# Substitutions in a minibinder for a Marinobacterium phosphohistidine phosphatase

The target is a phosphohistidine phosphatase from Marinobacterium: MKILTLIRHAKSSWADPALADFERPLNHRGQRDLPGLVQRMQRQGPRPDQLHYSPALRTRLTAEPLKDAFNLHDDEALCSPTLYEADASALLDVLRRLPNSVNHTMLVGHNPGLLELVQQLCPEAPERLPTGTIIQLQLMISHWSALQCGCARKLWLDYPKLHRSARK

The starting binder has 69 residues: QEPPILVPAREFDEFAAWTREMAARLGIDFAALMAYVTRNPAAFRELLDRFREDAARTGWVERYRRANQ

Structure prediction before any mutation:
Amino acid sequence: MKILTLIRHAKSSWADPALADFERPLNHRGQRDLPGLVQRMQRQGPRPDQLHYSPALRTRLTAEPLKDAFNLHDDEALCSPTLYEADASALLDVLRRLPNSVNHTMLVGHNPGLLELVQQLCPEAPERLPTGTIIQLQLMISHWSALQCGCARKLWLDYPKLHRSARK
Amino acid sequence: QEPPILVPAREFDEFAAWTREMAARLGIDFAALMAYVTRNPAAFRELLDRFREDAARTGWVERYRRANQ
């Protein structure tokens, strides 16, 4: 059984127009939402065999506490330039090459490529993946190389708005 | 056909720090360089190879790790 957990990075800042896109940090909301995202992912589990992430600052900042929370070794957390602004085809290429010894892959990336991938893989895909969304998919495949359209079912969908209290 | 570039997290942090030092010495904007190589796999691989070669020759990684714990 293969599990794929896809995470859209926490909310990033557009406040400084002089910054290149690659270096945009998390904004106040993203920083505030991140600890809860990590805690809920940790409780949901299982521990991933590998964590893949884009080298953009916003995806690195999202991935780092996930790596720490699951106590991933340095060779289990993998930064890949291919994931920066990747479309669904590029994401599939990375995933199809995964070793069959990997049973649970976690990936921190970007829209629209993440949403496009989920919509190709999963008939029950949501219409949107807001920043900070976690979607966990069970893949009905025996090998990552067999990853194809329609092979996934949704196990879990989580995003920060679900946990904002109506208090106050 | 070329396998995707996968960099272990600790090595990526070291590579980025090394690249920042090199960019500063050469007067190059670090963020622009990283964005460029990230979009260009051949350039990324070349810069990563330069880091690995220089670090092996000079002991840079060992010194970096000591300075940062």
């Amino acid at each position: 059984m293969k599990i794929l957990t896809l995470i859209r990075h926490a909310k990033s800042s557009w406040a400084d127009p002089a910054l290149a896109d690659f270096e945009r940090p998390l904004n106040h909301r993203g920083q505030r939402d991140l600890p809860g995202l990590v805690q809920r992912m940790q409780r949901q589990g299982p521990r991933p065999d590998q964590l893949h992430y884009s080298p953009a600052l916003r995806t690195r900042l999202t991935a780092e506490p996930l790596k720490d929370a699951f106590n991933l070794h340095d060779d289990e957390a993998l930064c890949s330039p291919t994931l920066y602004e990747a479309d669904a085809s590029a994401l599939l290429d990375v995933l199809r090459r995964l070793p069959n010894s990997v049973n649970h892959t976690m990936l921190v990336g970007h829209n629209p490529g993440l949403l496009e991938l989920v919509q190709q893989l999963c008939p029950e895909a949501p219409e949107r993946l807001p920043t900070g969304t976690i979607i966990q998919l069970q893949l009905m495949i025996s090998h990552w190389s067999a990853l194809q359209c329609g092979c996934a079912r949704k196990l879990w969908l989580d995003y920060p708005k679900l946990h904002r209290s109506a208090r106050k | 056909q070329e396998p995707p570039i996968l960099v272990p997290a600790r090595e990526f942090d070291e590579f980025a720090a090394w690249t920042r030092e090199m960019a500063a010495r050469l007067g190059i904007d670090f963020a622009a360089l990283m964005a460029y190589v990230t979009r260009n796999p051949a350039a990324f691989r070349e810069l990563l190879d330069r880091f690995r070669e220089d670090a092996a020759r000079t002991g840079w990684v060992e010194r970096y790790r000591r300075a940062n714990q």

The binder's opening loop runs along the target strand spanning A77 to S80, held by backbone hydrogen bonds. Its first helix sets F12 against target P55, R60 and C79. Its second helix lies across target F22, E23, Y84 and E85, and its third reaches target P81.

Every structure and binding verdict here is predicted from a modeled interface, not measured. Each mutant is made from the incumbent, the best design so far, and compared with it. All substitutions are in the binder.

## A35→D and R39→Y

In the second helix, A35 touches target F22, while R39 hydrogen-bonds to target Y84 and forms a salt bridge with E85. What is the call on A35→D with R39→Y: keep, cut, or indifferent?

Cut; predicted binding is far worse, and the mutant has no reliable placement on the target. A carboxylate beside the target's F22 ring is plausibly costly, though its effect cannot be separated from losing the arginine.

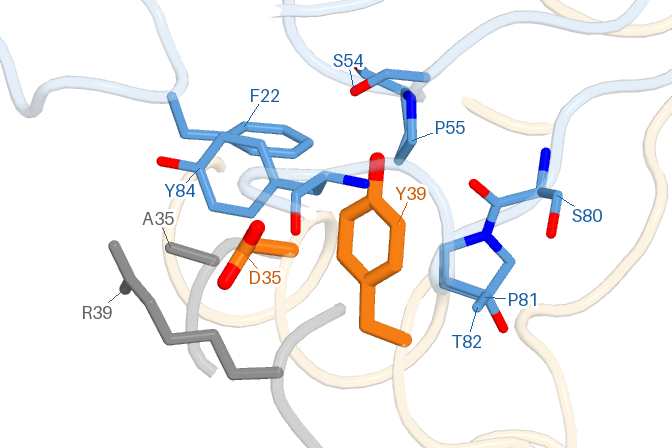
R39→Y and A35→D are overlaid on the incumbent's pose near target F22, P81 and Y84, with old side chains gray, new ones orange and target residues blue. Throughout, dashed lines are the polar contacts of just the one model drawn; only those that persist from model to model count as bonds in the text.

## V7→G and A31→V

Loop residue V7 pairs its backbone with target C79, and A31 in the second helix touches target E23. Do V7→G and A31→V tend to improve or spoil binding?

They are predicted to spoil it badly, and no convincing complex emerges. Glycine may leave the loop too flexible to pair well, while branched valine may crowd the helix against the target.

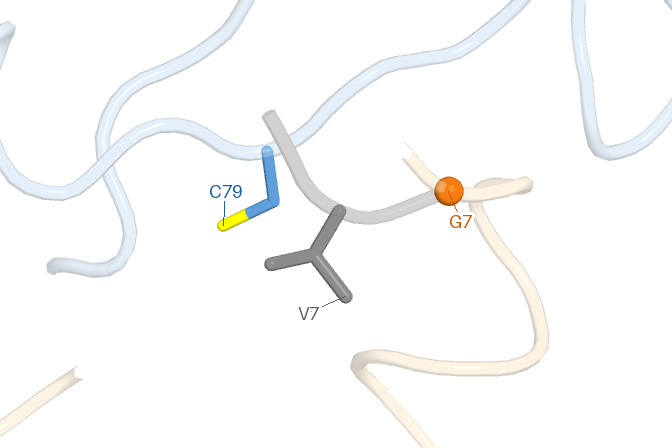
V7→G is overlaid on the incumbent's pose beside target C79.

## R10→F and A31→L

R10, in the first helix, rests against target D74, and A31 against target E23. Is the binder weaker or stronger with R10→F and A31→L?

Much weaker, by prediction, with its position left uncertain. Both substitutions put bulky hydrophobic groups beside acidic target residues, which probably prefer water or polar partners.

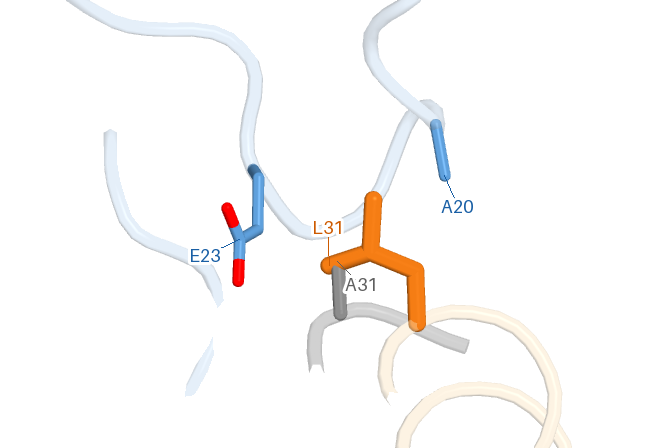
A31→L appears with target A20 and E23.

## T38→A and F44→Q

T38 in the second helix nestles among target F22, P55, P81 and Y84, and F44 in the third also meets P81. Keep, cut, or indifferent on T38→A with F44→Q?

Cut; computed binding falls sharply, and no dependable bound arrangement appears. Alanine fills less space and glutamine replaces a ring with a polar amide, so the pair likely strips away packing around target P81.

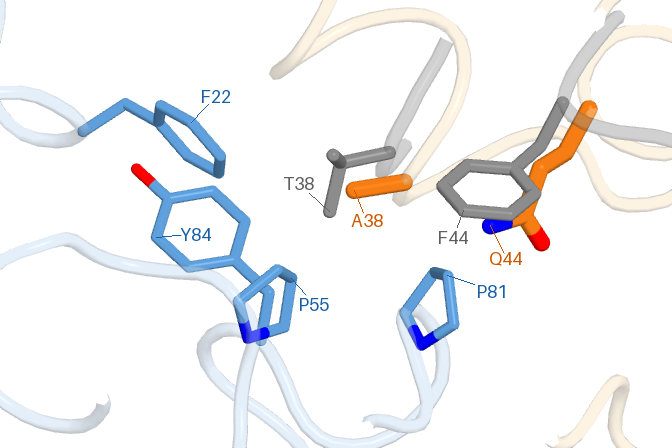
T38→A and F44→Q appear with target F22, P55, P81 and Y84.

## V7→E and R39→Q

V7 bonds through its backbone to target C79, and R39 engages target Y84 and E85. Would V7→E with R39→Q improve binding or spoil it?

The pair is expected to spoil it severely, and the model cannot place the mutant with confidence. Glutamate favors an extended backbone less than valine does, and neutral glutamine cannot form a salt bridge. Either could contribute.

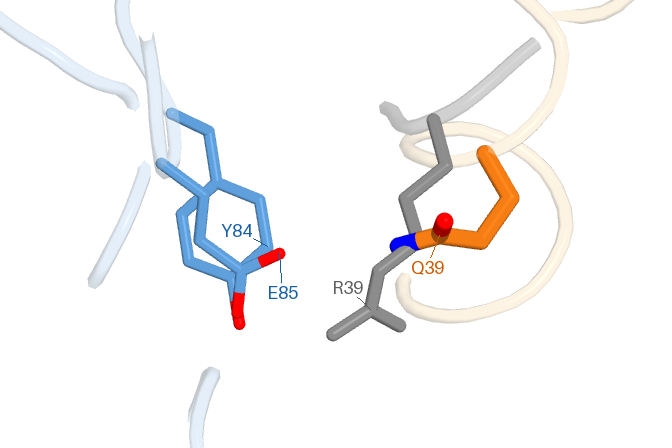
R39→Q is superimposed on the incumbent's pose near target Y84 and E85.

## F12→A and A31→R

F12 lies against target P55, R60 and C79, while A31 touches target E23. Weaker or stronger: the binder with F12→A and A31→R?

Far weaker in the model, with no settled docking position. Removing the ring probably leaves a gap. Arginine could in principle pair with target E23, but may be too large for position 31.

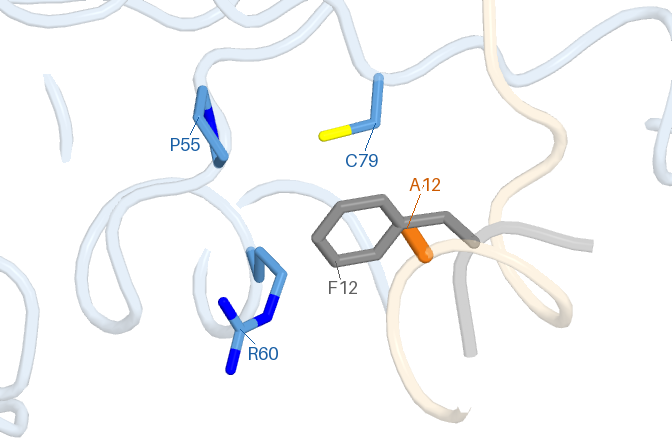
F12→A is shown among target P55, R60 and C79.

## I5→F and L6→A

In the opening loop, I5 touches target P81 and makes a backbone hydrogen bond to S80, while L6 leans on target H52. What is the call on I5→F with L6→A?

Cut; predicted binding worsens. F5 preserves both of isoleucine's interactions, but A6 touches target S80 instead of H52. The shorter reach of alanine is a plausible cause, although it is not tested alone.

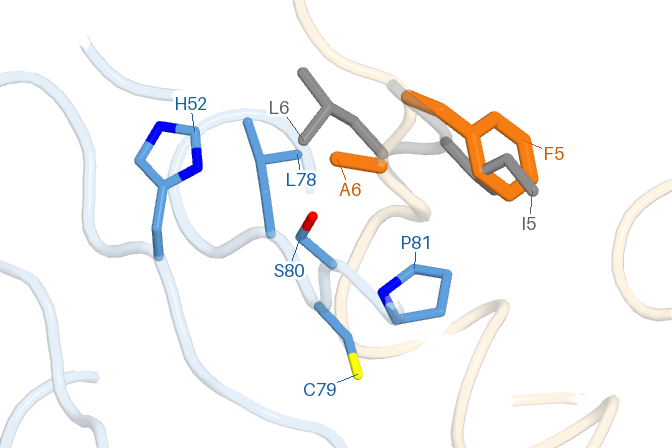
I5→F and L6→A appear with target H52 and L78 through P81.

## F12→E and F44→M

F12 covers target P55, R60 and C79, and F44 meets target P81. Do F12→E and F44→M tend to improve or spoil binding?

They spoil it greatly in the prediction, leaving no trustworthy pose. Any attraction between glutamate and target R60 apparently fails to make up for the loss of two aromatic rings.

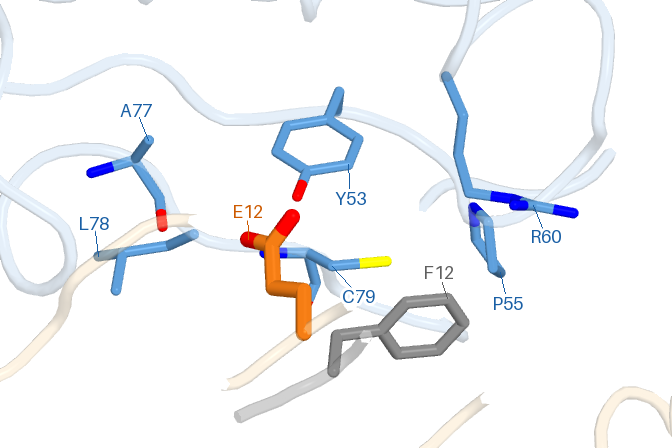
F12→E is overlaid on the incumbent's pose near target Y53, P55, R60 and C79.

## A31→G and W60→F

A31 sits against target E23, whereas binder W60, in the fourth helix, has no consistent target contact. Is the binder weaker or stronger with A31→G and W60→F?

Stronger, by prediction, and this mutant becomes the incumbent. G31 only grazes target A20, F22 and E23, and F60 stays out of the interface. Elsewhere, binder R20 gains a salt bridge to target E23 and binder F30 settles against the same glutamate, while R39 loses its hydrogen bond to target Y84. Removing a methyl group may let the neighboring side chains approach more closely, though F60 could also help by altering the binder's own packing.

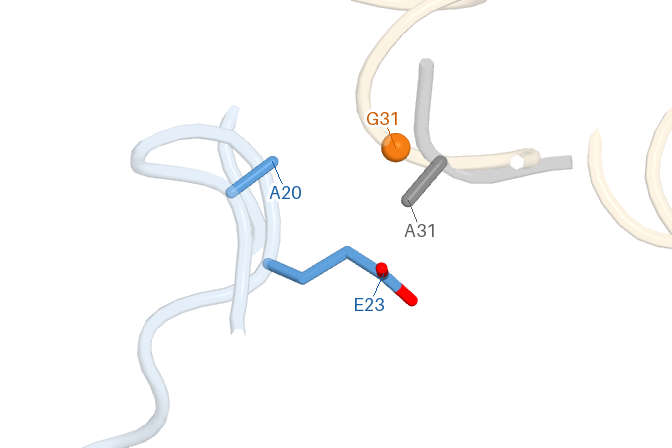
A31→G is shown beside target A20 and E23.

## D13→W and R39→S

D13 in the first helix has no lasting target contact, while R39 still touches target Y84 and pairs with E85. Keep, cut, or indifferent on D13→W with R39→S?

Cut; modeled binding is far worse. W13 lies against target Y53, P55 and R60 and hydrogen-bonds to Y53, but S39 disengages. Binder P4 gains target T82, and R10 forms a salt bridge with target D74. Meanwhile, I5 loses target P81, and A9 loses target K67 and its backbone bond to D74. The new contacts seem not to repay a shifted loop and the missing arginine.

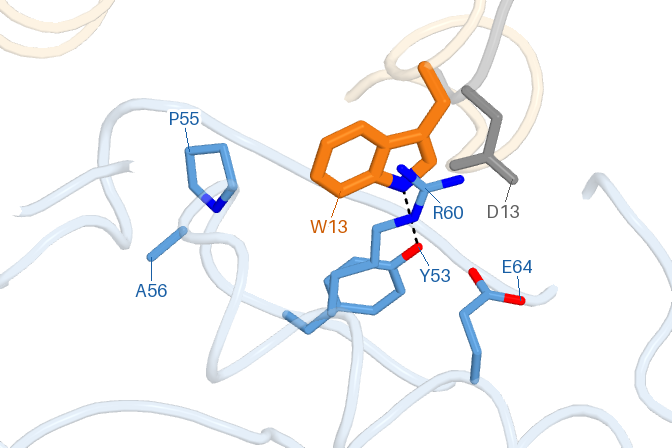
D13→W appears with target Y53, P55, A56, R60 and E64.

## L6→F and R39→V

In the incumbent, L6 touches target H52 and L78, and R39 meets target Y84 and E85. Would L6→F with R39→V improve binding or spoil it?

The pair is predicted to spoil it. F6 keeps leucine's partners and adds target S80 and V94, while V39 retains target Y84 without the salt bridge. The ring may fit awkwardly despite its reach, or valine may be too short to stand in for arginine.

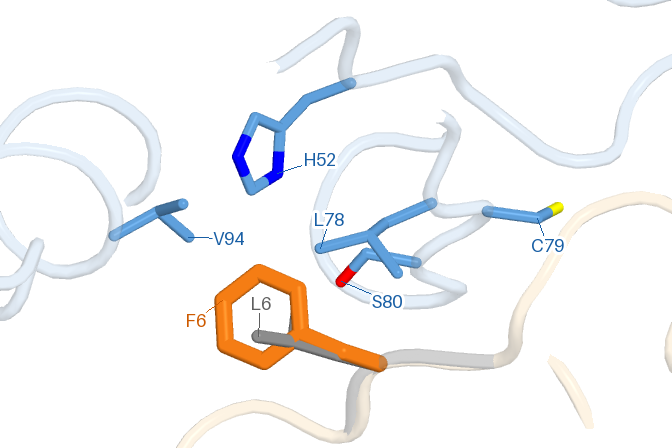
L6→F is shown among target H52, L78, S80 and V94.

## F30→R and F44→I

F30 in the second helix rests on target E23, and F44 on target P81. Weaker or stronger: the binder with F30→R and F44→I?

Much weaker, as computed. R30 forms a salt bridge with target E23 but also comes close to the target's positive R60. I44 still touches target P81, and binder A9 loses its backbone bond to target D74. Repulsion may offset the new charge pair, and isoleucine may cover proline less well than a flat ring does.

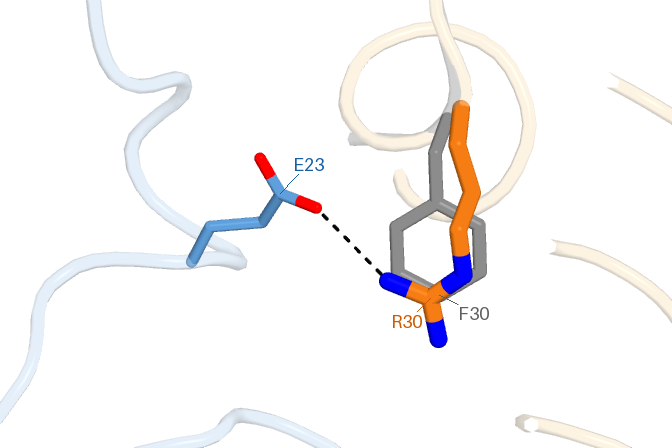
F30→R appears beside target E23.

## A35→I and P41→Q

A35 now only brushes target F22, and P41 in the third helix has no regular target partner. What is the call on A35→I with P41→Q?

Keep; predicted binding improves, and this mutant becomes the incumbent. I35 fits against target F22 and Y84, while Q41 makes glancing contact with target T82. A larger hydrophobic side chain probably fills space by the two aromatic rings that alanine leaves empty. Replacing proline may also ease the local backbone, so the credit belongs to the pair.

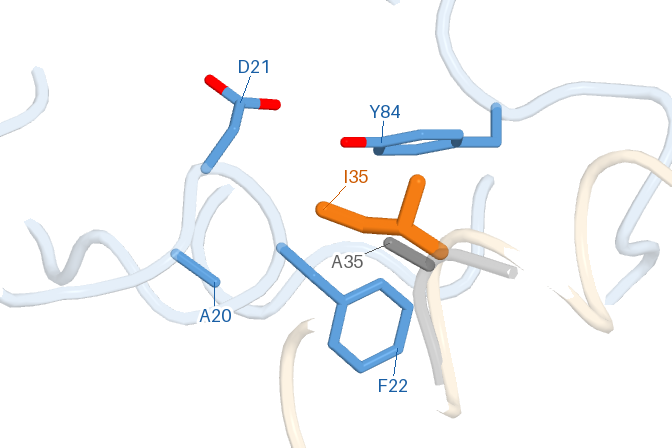
A35→I is shown with target A20, D21, F22 and Y84.

## I35→M and F44→L

I35 contacts target F22 and Y84, and F44 contacts target P81. Do I35→M and F44→L tend to improve or spoil binding?

They spoil it in the model, although both new side chains keep the same partners. Binder L6 gains target S80 and Q41 settles onto target T82. However, I5 loses its hydrogen bond to target S80 and its contact with P81, and R39 loses its salt bridge to target E85. Even conservative changes of shape appear able to disturb the surrounding interface.

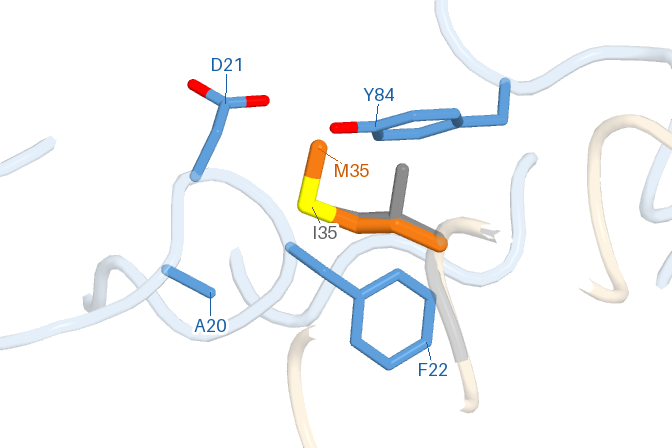
I35→M appears with target A20, D21, F22 and Y84.

## F12→D and Q41→M

F12 sits against target P55, R60 and C79, while Q41 skims target T82. Is the binder weaker or stronger with F12→D and Q41→M?

Far weaker, by prediction, and no credible pose is found. Short, charged aspartate is probably a poor replacement for the ring, in line with the mutants carrying alanine or glutamate there.

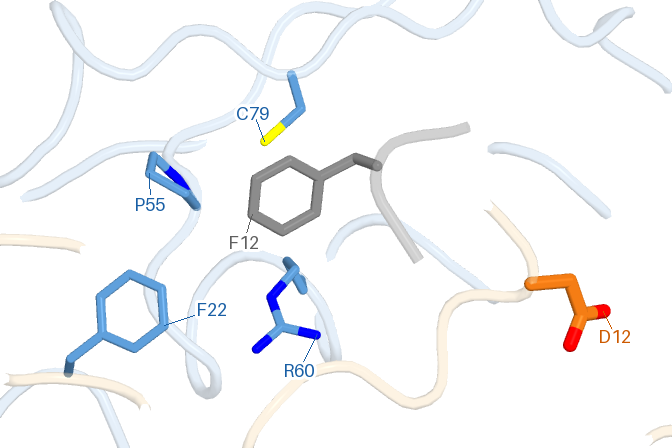
F12→D is superimposed on the incumbent's pose near target F22, P55, R60 and C79.

## L6→Y and V7→L

L6 touches target H52 and L78, and V7 pairs its backbone with target C79. Keep, cut, or indifferent on L6→Y with V7→L?

Cut; computed binding drops steeply. Y6 adds target S80 and L7 keeps the backbone bond, but binder P4 loses target V94 and R10 loses target D74. Extra bulk may displace the loop's two ends, though these contacts hardly explain so large a drop.

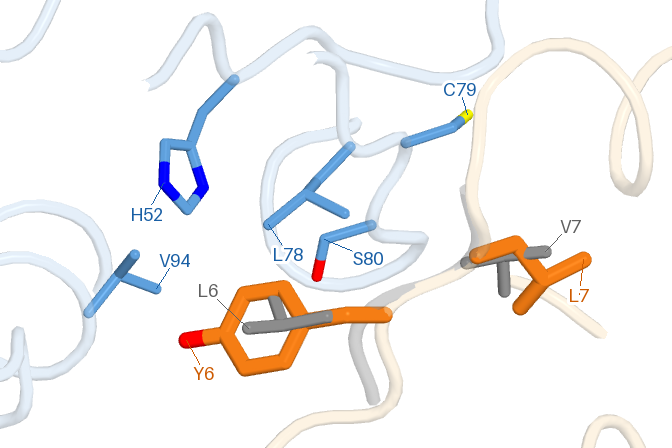
L6→Y and V7→L appear with target H52, L78, C79, S80 and V94.

## R39→Y and F44→N

R39 lies along target Y84 and pairs with E85, while F44 covers target P81. Would R39→Y with F44→N improve binding or spoil it?

The pair is expected to spoil it badly, and the bound geometry is unresolved. Tyrosine removes the positive charge and asparagine offers little nonpolar surface, which likely undermines two neighboring patches at once.

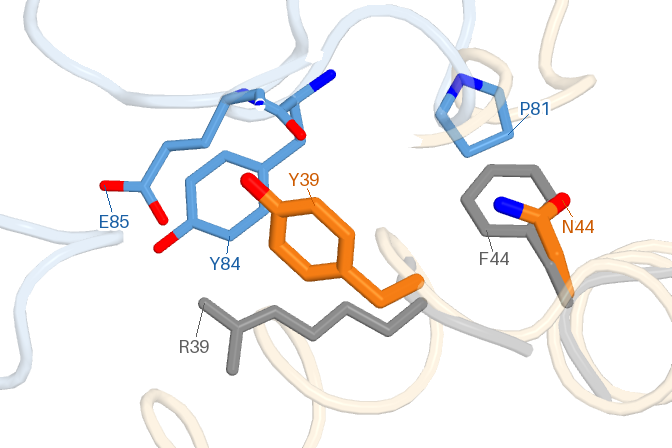
R39→Y and F44→N are overlaid on the incumbent's pose near target P81, Y84 and E85.

## I35→F and R39→L

I35 meets target F22 and Y84, and R39 meets target Y84 and E85. Weaker or stronger: the binder with I35→F and R39→L?

Neither; predicted binding is about the same, so the incumbent stays. F35 trades target F22 for D21, and both new side chains touch target Y84. The salt bridge is gone, which suggests that hydrophobic packing around that tyrosine can make up for it.

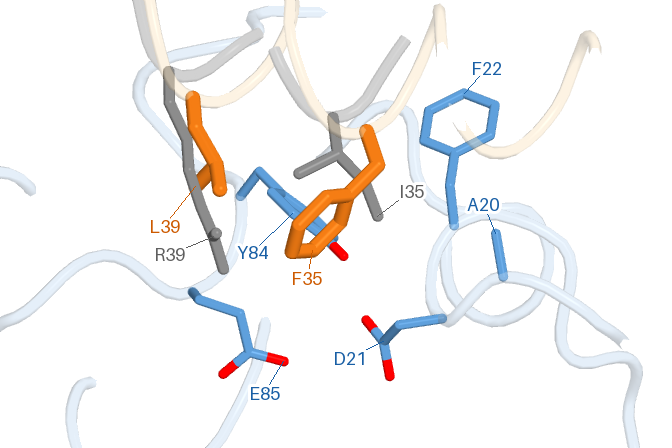
I35→F and R39→L appear with target D21, F22, Y84 and E85.

## R10→F and F44→V

R10 touches target D74, and F44 touches target P81. What is the call on R10→F with F44→V?

Cut; modeled binding is much worse. Both new residues keep the same partners, so the contacts alone do not explain it. Lost positive charge near target D74 and thinner coverage of P81 are both possibilities.

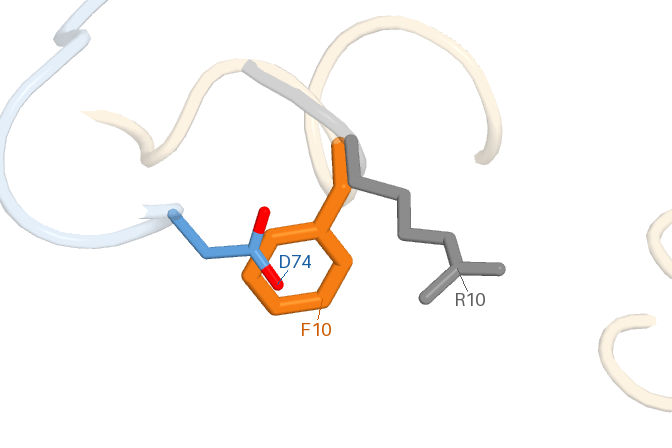
R10→F is shown beside target D74.

## Which design comes out best?

The best design carries A31→G, A35→I, P41→Q and W60→F. It is predicted to bind far better than the starting binder, and its interface is modeled with confidence.

Its sequence is: QEPPILVPAREFDEFAAWTREMAARLGIDFGALMIYVTRNQAAFRELLDRFREDAARTGFVERYRRANQ

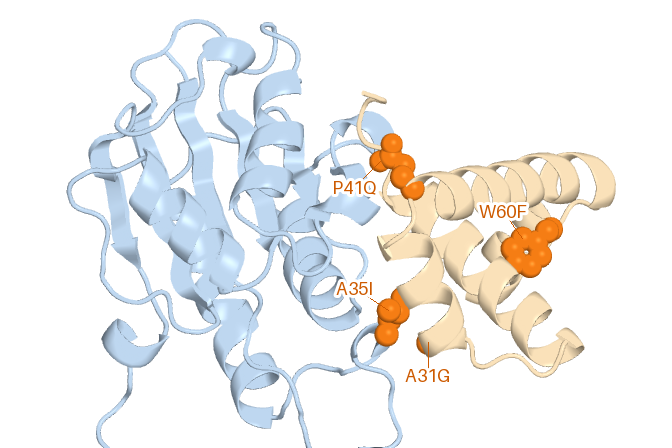
The whole final complex shows the target in pale blue and the binder in pale orange, with side chains that differ from the start as orange spheres.

## What does this target want from a binder?

Substitutions always come in pairs here, so preferences at single positions are inferences. The predictions favor an opening segment in which binder I5, V7 and A9 make backbone hydrogen bonds to target S80, C79 and A77. Leucine at 6 and valine at 7 suit it, since mutants with either smaller or larger residues there fare worse.

They also favor phenylalanine at binder position 12, against target P55, R60 and C79, and at 44, against target P81. In the second helix, they favor glycine at 31, a sizable hydrophobic residue at 35 to meet target Y84, and the original threonine at 38. Binder F30 and R20 then engage target E23. Arginine suits position 39, though leucine does about as well when paired with F35.

The predictions argue against bulk at 31, against small or acidic residues at 12, and against giving up the ring at 44. They also disfavor aspartate at 35, phenylalanine at 10, and a positive charge at 30, close to target R60. Added contacts do not by themselves improve predicted binding, particularly when the backbone bonds along the target strand are lost in exchange.